Interviewer: How does a nanobody grip a bacterial glyoxalase at a site where greasy side chains lie among polar ones, across strands and a helix?

Designer: It has to cover the greasy parts without leaving polar groups buried and unpaired. Every structure and binding outcome here is computed, not measured.

Interviewer: The target sequence is: MEKLNQVMLYVDDVEKAKAFWTETLEFVVVSETPLAEDYVAVEVSPTKDAETSLTIMAKEFIEKYSPEVNLGTPSLMFKEKNFDALYSKLNDLGLTGHDIVEMNGQRVFNFQDGQGNYFAVSD

The starting nanobody is: QVQLVESGGGLVQSGDSLRLSCTASGRTSSILVIGWYRQAPGKRRELVADIVFGFLLVYADSVKGRFTISRDNTKDTVYLQMNSLKPEDTAVYYCNAWLKSDQERYWGKGTQVTVSS

Numbering is sequential along each chain, and each variant is compared with its parent, the best design so far. Take F53M with L56S, in CDR2. F53 rests against target M8, T33, A41 and T55, and L56 against target M57 and I62. What happens to the interaction?

Designer: It is predicted to loosen. M53 shifts to target M57 and S56 hydrogen-bonds to target S66, while binder L57 and K64 lose their backbone hydrogen bonds. The new polar contact probably cannot repay the lost hydrophobic packing.

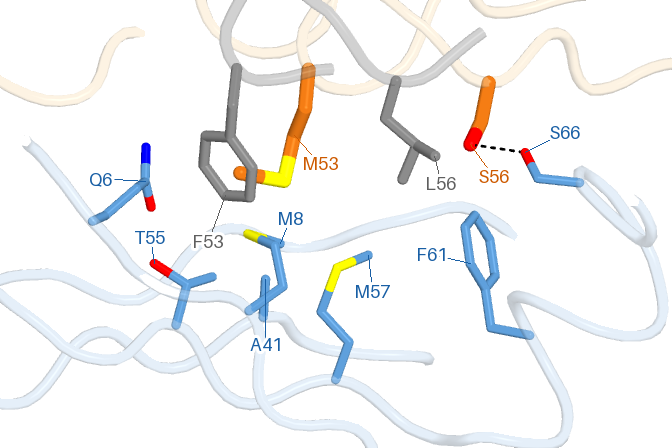
F53M and L56S near target M8, A41, T55, M57 and S66, with old side chains gray, new ones orange and target residues blue. Dashes in these pictures mark polar contacts in a single prediction; a bond that most other predictions lack is treated as absent in the text.

Interviewer: In CDR3, W98 lies on target T33 and P34, and R105 hydrogen-bonds to that proline's backbone. Is W98E with R105F better, worse or a tie?

Designer: Far worse in the prediction, with no reliable binding pose. Losing both the aromatic cover and the donor may unseat the loop.

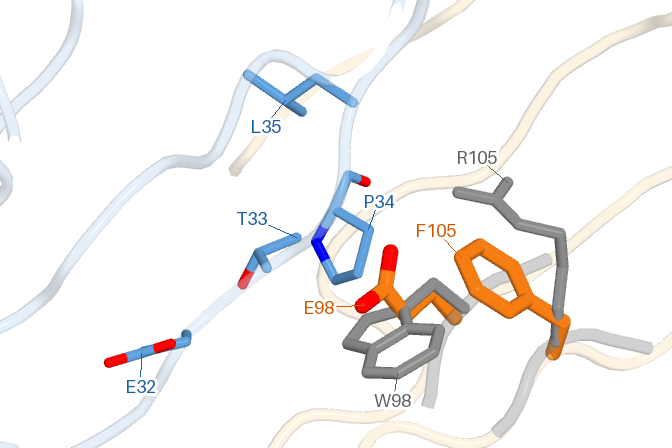
W98E and R105F beside target E32, T33, P34 and L35.

Interviewer: Binder E104 has no lasting contact with the target. Your verdict on E104Q?

Designer: Neutral; predicted binding is flat. Q104 makes no lasting contact either, so this charge seems unimportant. The parent stays.

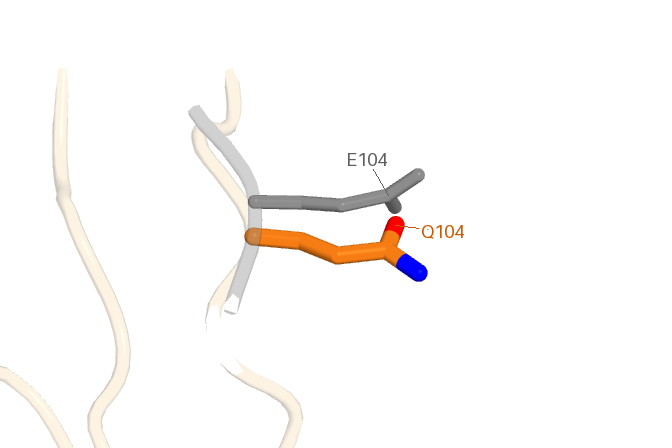
E104Q, with no target residue close enough to draw.

Interviewer: Binder F55 sits against target M8, and Q103 grazes target E32. Would F55H with Q103R leave binding unaffected?

Designer: No, predicted binding rises, and this becomes the parent. H55 keeps the M8 contact, R103 finds no steady partner, and binder Y59 gains a backbone-to-backbone hydrogen bond with target Y65. Histidine may suit the polar surroundings of M8, but neither replacement can take sole credit.

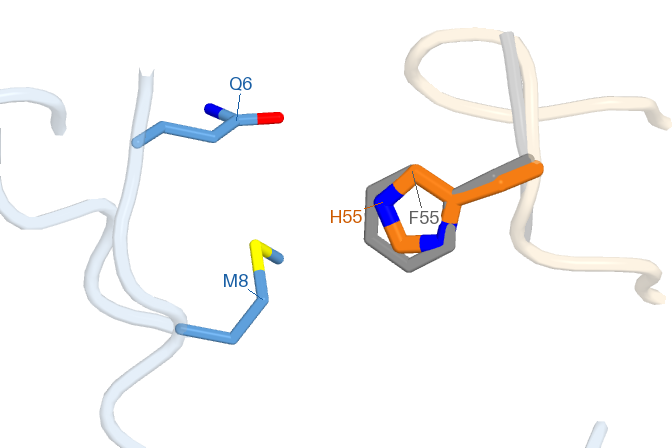
F55H beside target Q6 and M8.

Interviewer: What do F53V and V58T do? F53 covers its patch around target A41, and V58 leans on the target helix at F61 and Y65.

Designer: They loosen the modelled interaction greatly, leaving no dependable pose. Valine is probably too short for that patch, and threonine brings a hydroxyl to an aromatic surface.

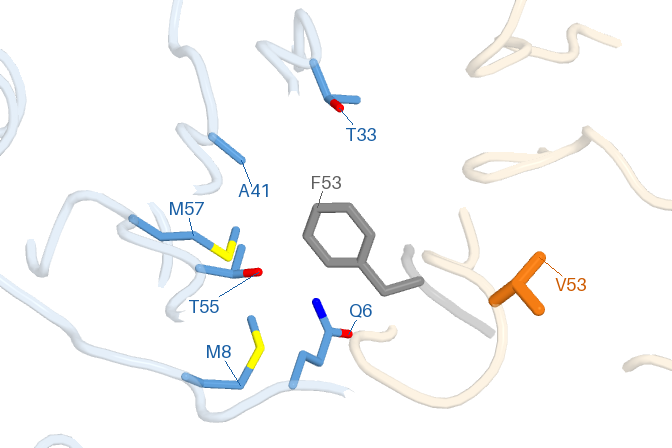
F53V, laid onto the parent's pose, near target M8, T33, A41 and T55.

Interviewer: How would you tag L56V with V58Y? The old residues touch target M57 and I62, and F61 and Y65, respectively.

Designer: Far worse by prediction, and the pose is uncertain. Valine may fall short while tyrosine crowds the helix.

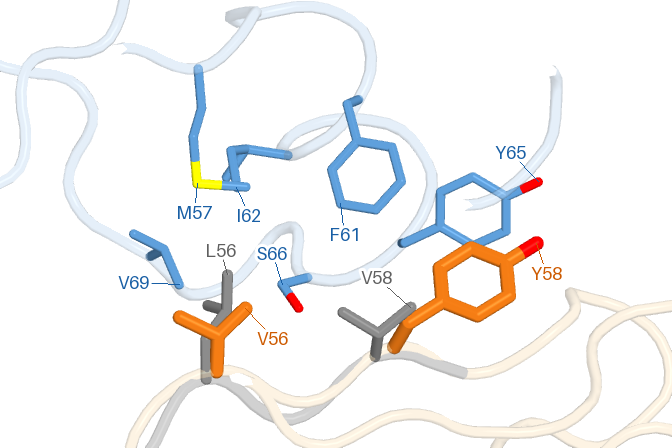
L56V and V58Y, laid onto the parent's pose, near target M57, F61, I62 and Y65.

Interviewer: V52, in CDR2, touches target L35. What is the verdict on V52L?

Designer: Favourable; predicted binding goes up, and L52 is carried forward. It reaches target F61 as well as L35, and binder F53 adds contact with target M57. The extra carbon likely fills a hydrophobic gap between strand and helix.

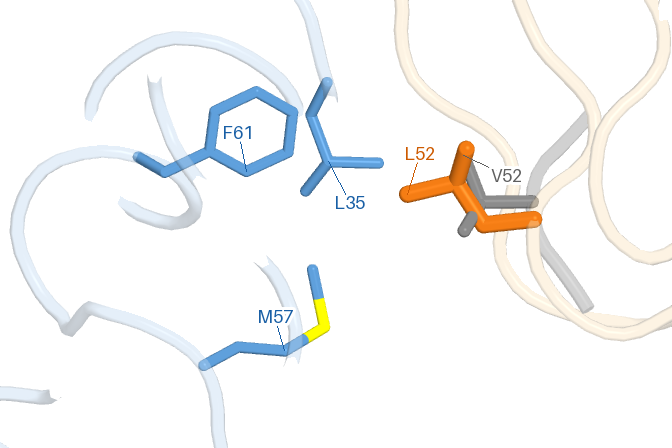
V52L among target L35, M57 and F61.

Interviewer: Besides F53 on that patch, binder K100 touches target S31 and forms a salt bridge with E43. Is binding indifferent to F53L with K100R?

Designer: No, it is expected to drop sharply, and no convincing pose emerges. Hydrophobicity and charge are preserved, so shape probably matters at one or both positions.

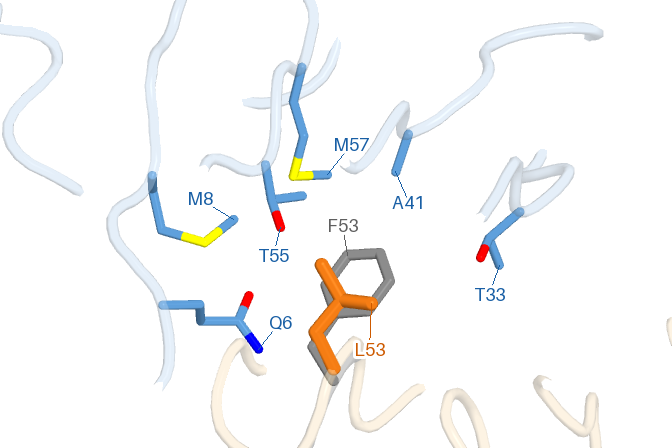
F53L near target M8, T33, A41, T55 and M57.

Interviewer: L32, in CDR1, brushes target S31 and T33, while L57 makes a backbone hydrogen bond with target S66. What do L32N and L57F do?

Designer: They tighten the predicted interaction, giving a new parent. N32 hydrogen-bonds to target T33 and F57 keeps the backbone bond, though F53 leaves target M57. An amide plausibly suits threonine's hydroxyl better than leucine does, but the replacements are not separated.

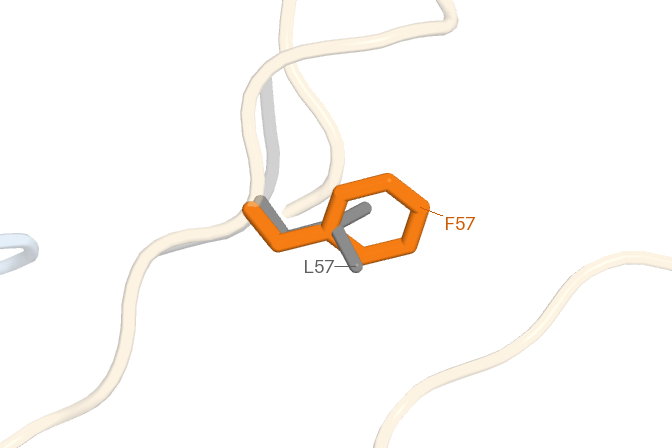
L57F, with no target residue close enough to draw.

Interviewer: Better, worse or a tie for L52M with R105Q? L52 spans target L35 and F61, and R105 bonds to the target's P34 backbone.

Designer: Far worse, as computed. M52 keeps both partners, but Q105 has no steady contact and F53 slips off target T33. Glutamine may be too short to stand in for arginine.

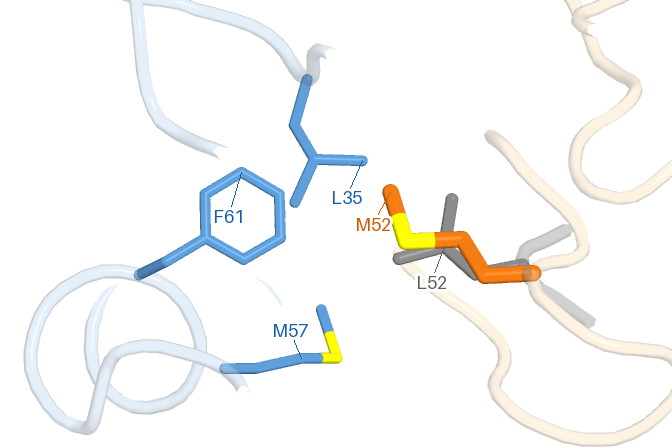
L52M among target L35, M57 and F61.

Interviewer: N32 bonds to target T33, and F53 now covers target T33, A41 and T55. How do you judge N32S with F53S?

Designer: Strongly unfavourable; predicted binding falls. S32 only skims T33, and S53 only skims target Q6. Binder H55 also loses a hydrogen bond it makes to Q6 in the parent. The serines seem too small to reach the old partners.

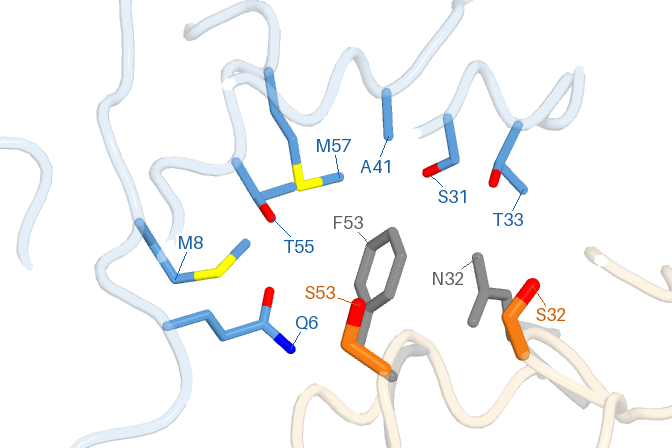
F53S and N32S near target Q6, T33, A41 and T55.

Interviewer: Y59 pairs its backbone with target Y65, and R105 holds the backbone of target P34. Would Y59N with R105K leave things unchanged?

Designer: No, predicted binding drops. N59 retains the pairing, while K105 rests on P34 without the hydrogen bond. Positive charge alone may not be enough there, though losing the tyrosine ring could also count.

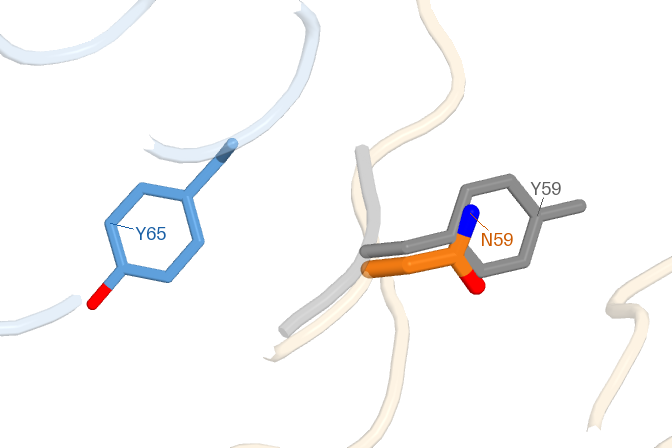
Y59N beside target Y65.

Interviewer: V33, in CDR1, lightly touches target T33, P34 and L35. What does V33W do, along with R105I at the P34 bond?

Designer: The pair loosens the modelled interaction. W33 hydrogen-bonds to the P34 backbone, while I105 makes no stable contact. A donor from another loop apparently does not make up for arginine.

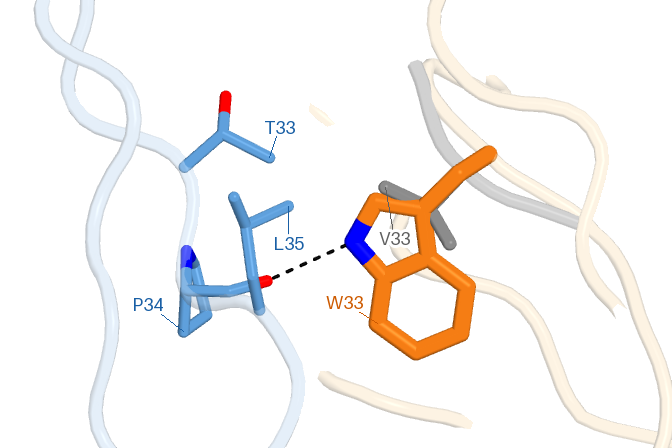
V33W beside target T33, P34 and L35.

Interviewer: From that same light V33 contact and the Y59 backbone pairing, how would you tag V33R with Y59W?

Designer: Predicted worse. R33 lies on target T33 and bonds to the P34 backbone, which R105 releases, so the arginines may compete. W59 keeps its pairing, and binder K64 trades its bond to the target's K64 backbone for a salt bridge with target E68.

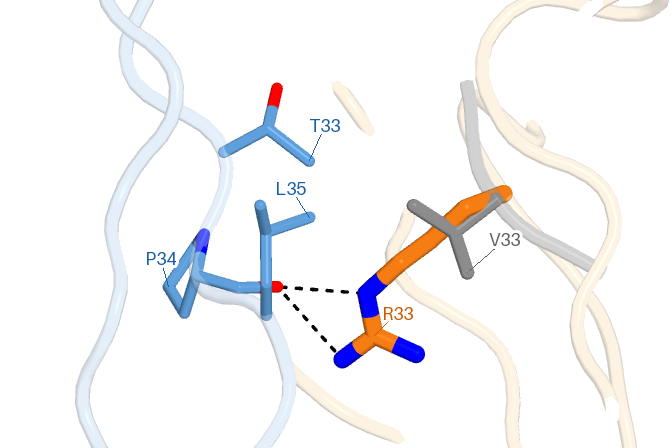
V33R beside target T33, P34 and L35.

Interviewer: What verdict for L52W with R105L, replacing the contact with target L35 and F61 and the bond to target P34?

Designer: Very unfavourable in the model, which settles on no trustworthy pose. Tryptophan may overfill the gap, and leucine's side chain cannot donate a hydrogen bond.

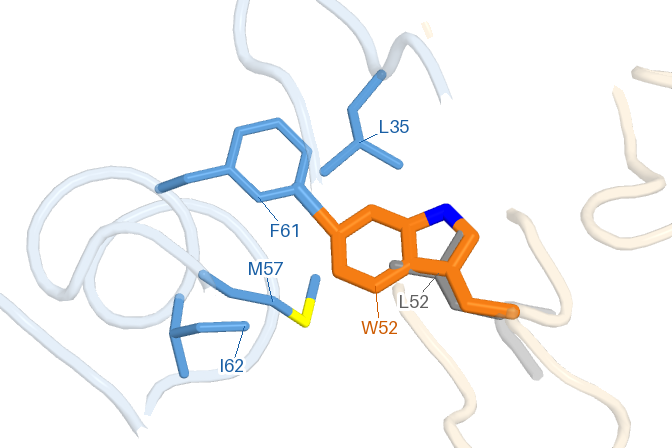
L52W among target L35, M57, F61 and I62.

Interviewer: Would L52M with F57M leave binding as it is? L52 has the same partners, and F57 has its backbone bond to target S66.

Designer: No, it is expected to drop. Both methionines keep those contacts, and F53 even regains target M57, so the contacts don't explain the loss.

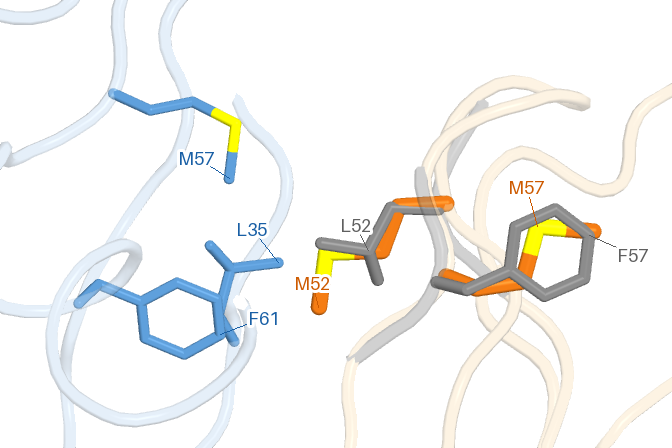
L52M and F57M, with target L35, M57 and F61.

Interviewer: What does F57Y alone do at that S66 contact?

Designer: Nothing notable; the predicted interaction holds, and the parent stays. The bond persists, presumably because the backbone makes it and the added hydroxyl plays no part.

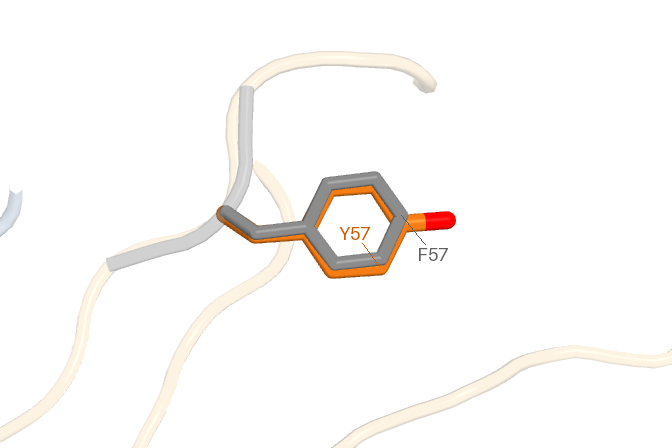
F57Y, with no target residue close enough to draw.

Interviewer: N32 bonds to target T33, and H55 bonds to target Q6 while touching M8. Better, worse or a tie for N32L with H55F?

Designer: Predicted far worse. F55 still touches M8, but both hydrogen bonds vanish and binder K100 leaves target S31. Since R103 and F57 remain, at least one of N32 and H55 appears important.

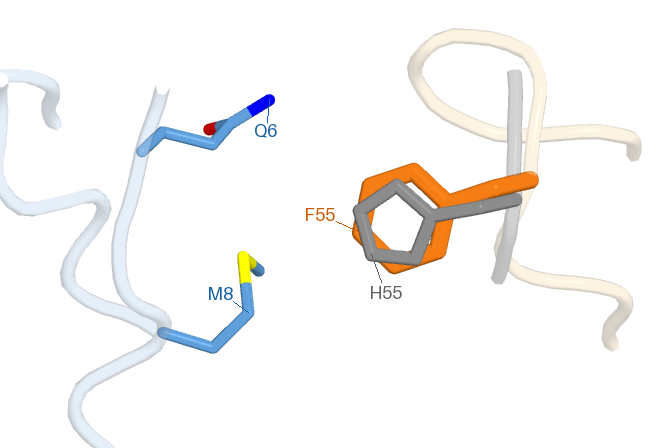
H55F beside target Q6 and M8.

Interviewer: Which design comes out best?

Designer: The one carrying L32N, V52L, F55H, L57F and Q103R. It is predicted to bind far better than the start, with a confidently modelled interface.

Its sequence is: QVQLVESGGGLVQSGDSLRLSCTASGRTSSINVIGWYRQAPGKRRELVADILFGHLFVYADSVKGRFTISRDNTKDTVYLQMNSLKPEDTAVYYCNAWLKSDRERYWGKGTQVTVSS

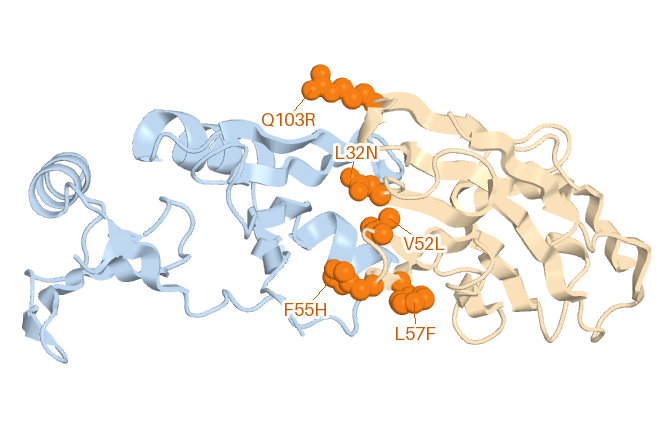
The whole final complex, target pale blue and binder pale orange, with side chains that differ from the start as orange spheres.

Interviewer: What does this target want from a binder?

Designer: The predictions favor a closely fitted hydrophobic core in CDR2: leucine at 52 between target L35 and F61, phenylalanine at 53 over target T33, A41 and T55, L56 on target M57, and V58 on target Y65. Binder L47 and K64 add framework contact with Y65. Positions 57 and 59 bond through their backbones, and 57 accepts phenylalanine or tyrosine.

Around that core they favor polar partners, N32 for target T33 and H55 for target Q6. In CDR3, they favor W98 over target T33 and P34, K100 paired with target E43, and R105 reaching the P34 backbone.

They argue against shrinking binder position 53, adding bulk at 33 or 58, putting methionine or tryptophan at 52, replacing R105, or making both 32 and 55 greasy. Most of those warnings come from paired replacements, so the blame on any single position is tentative.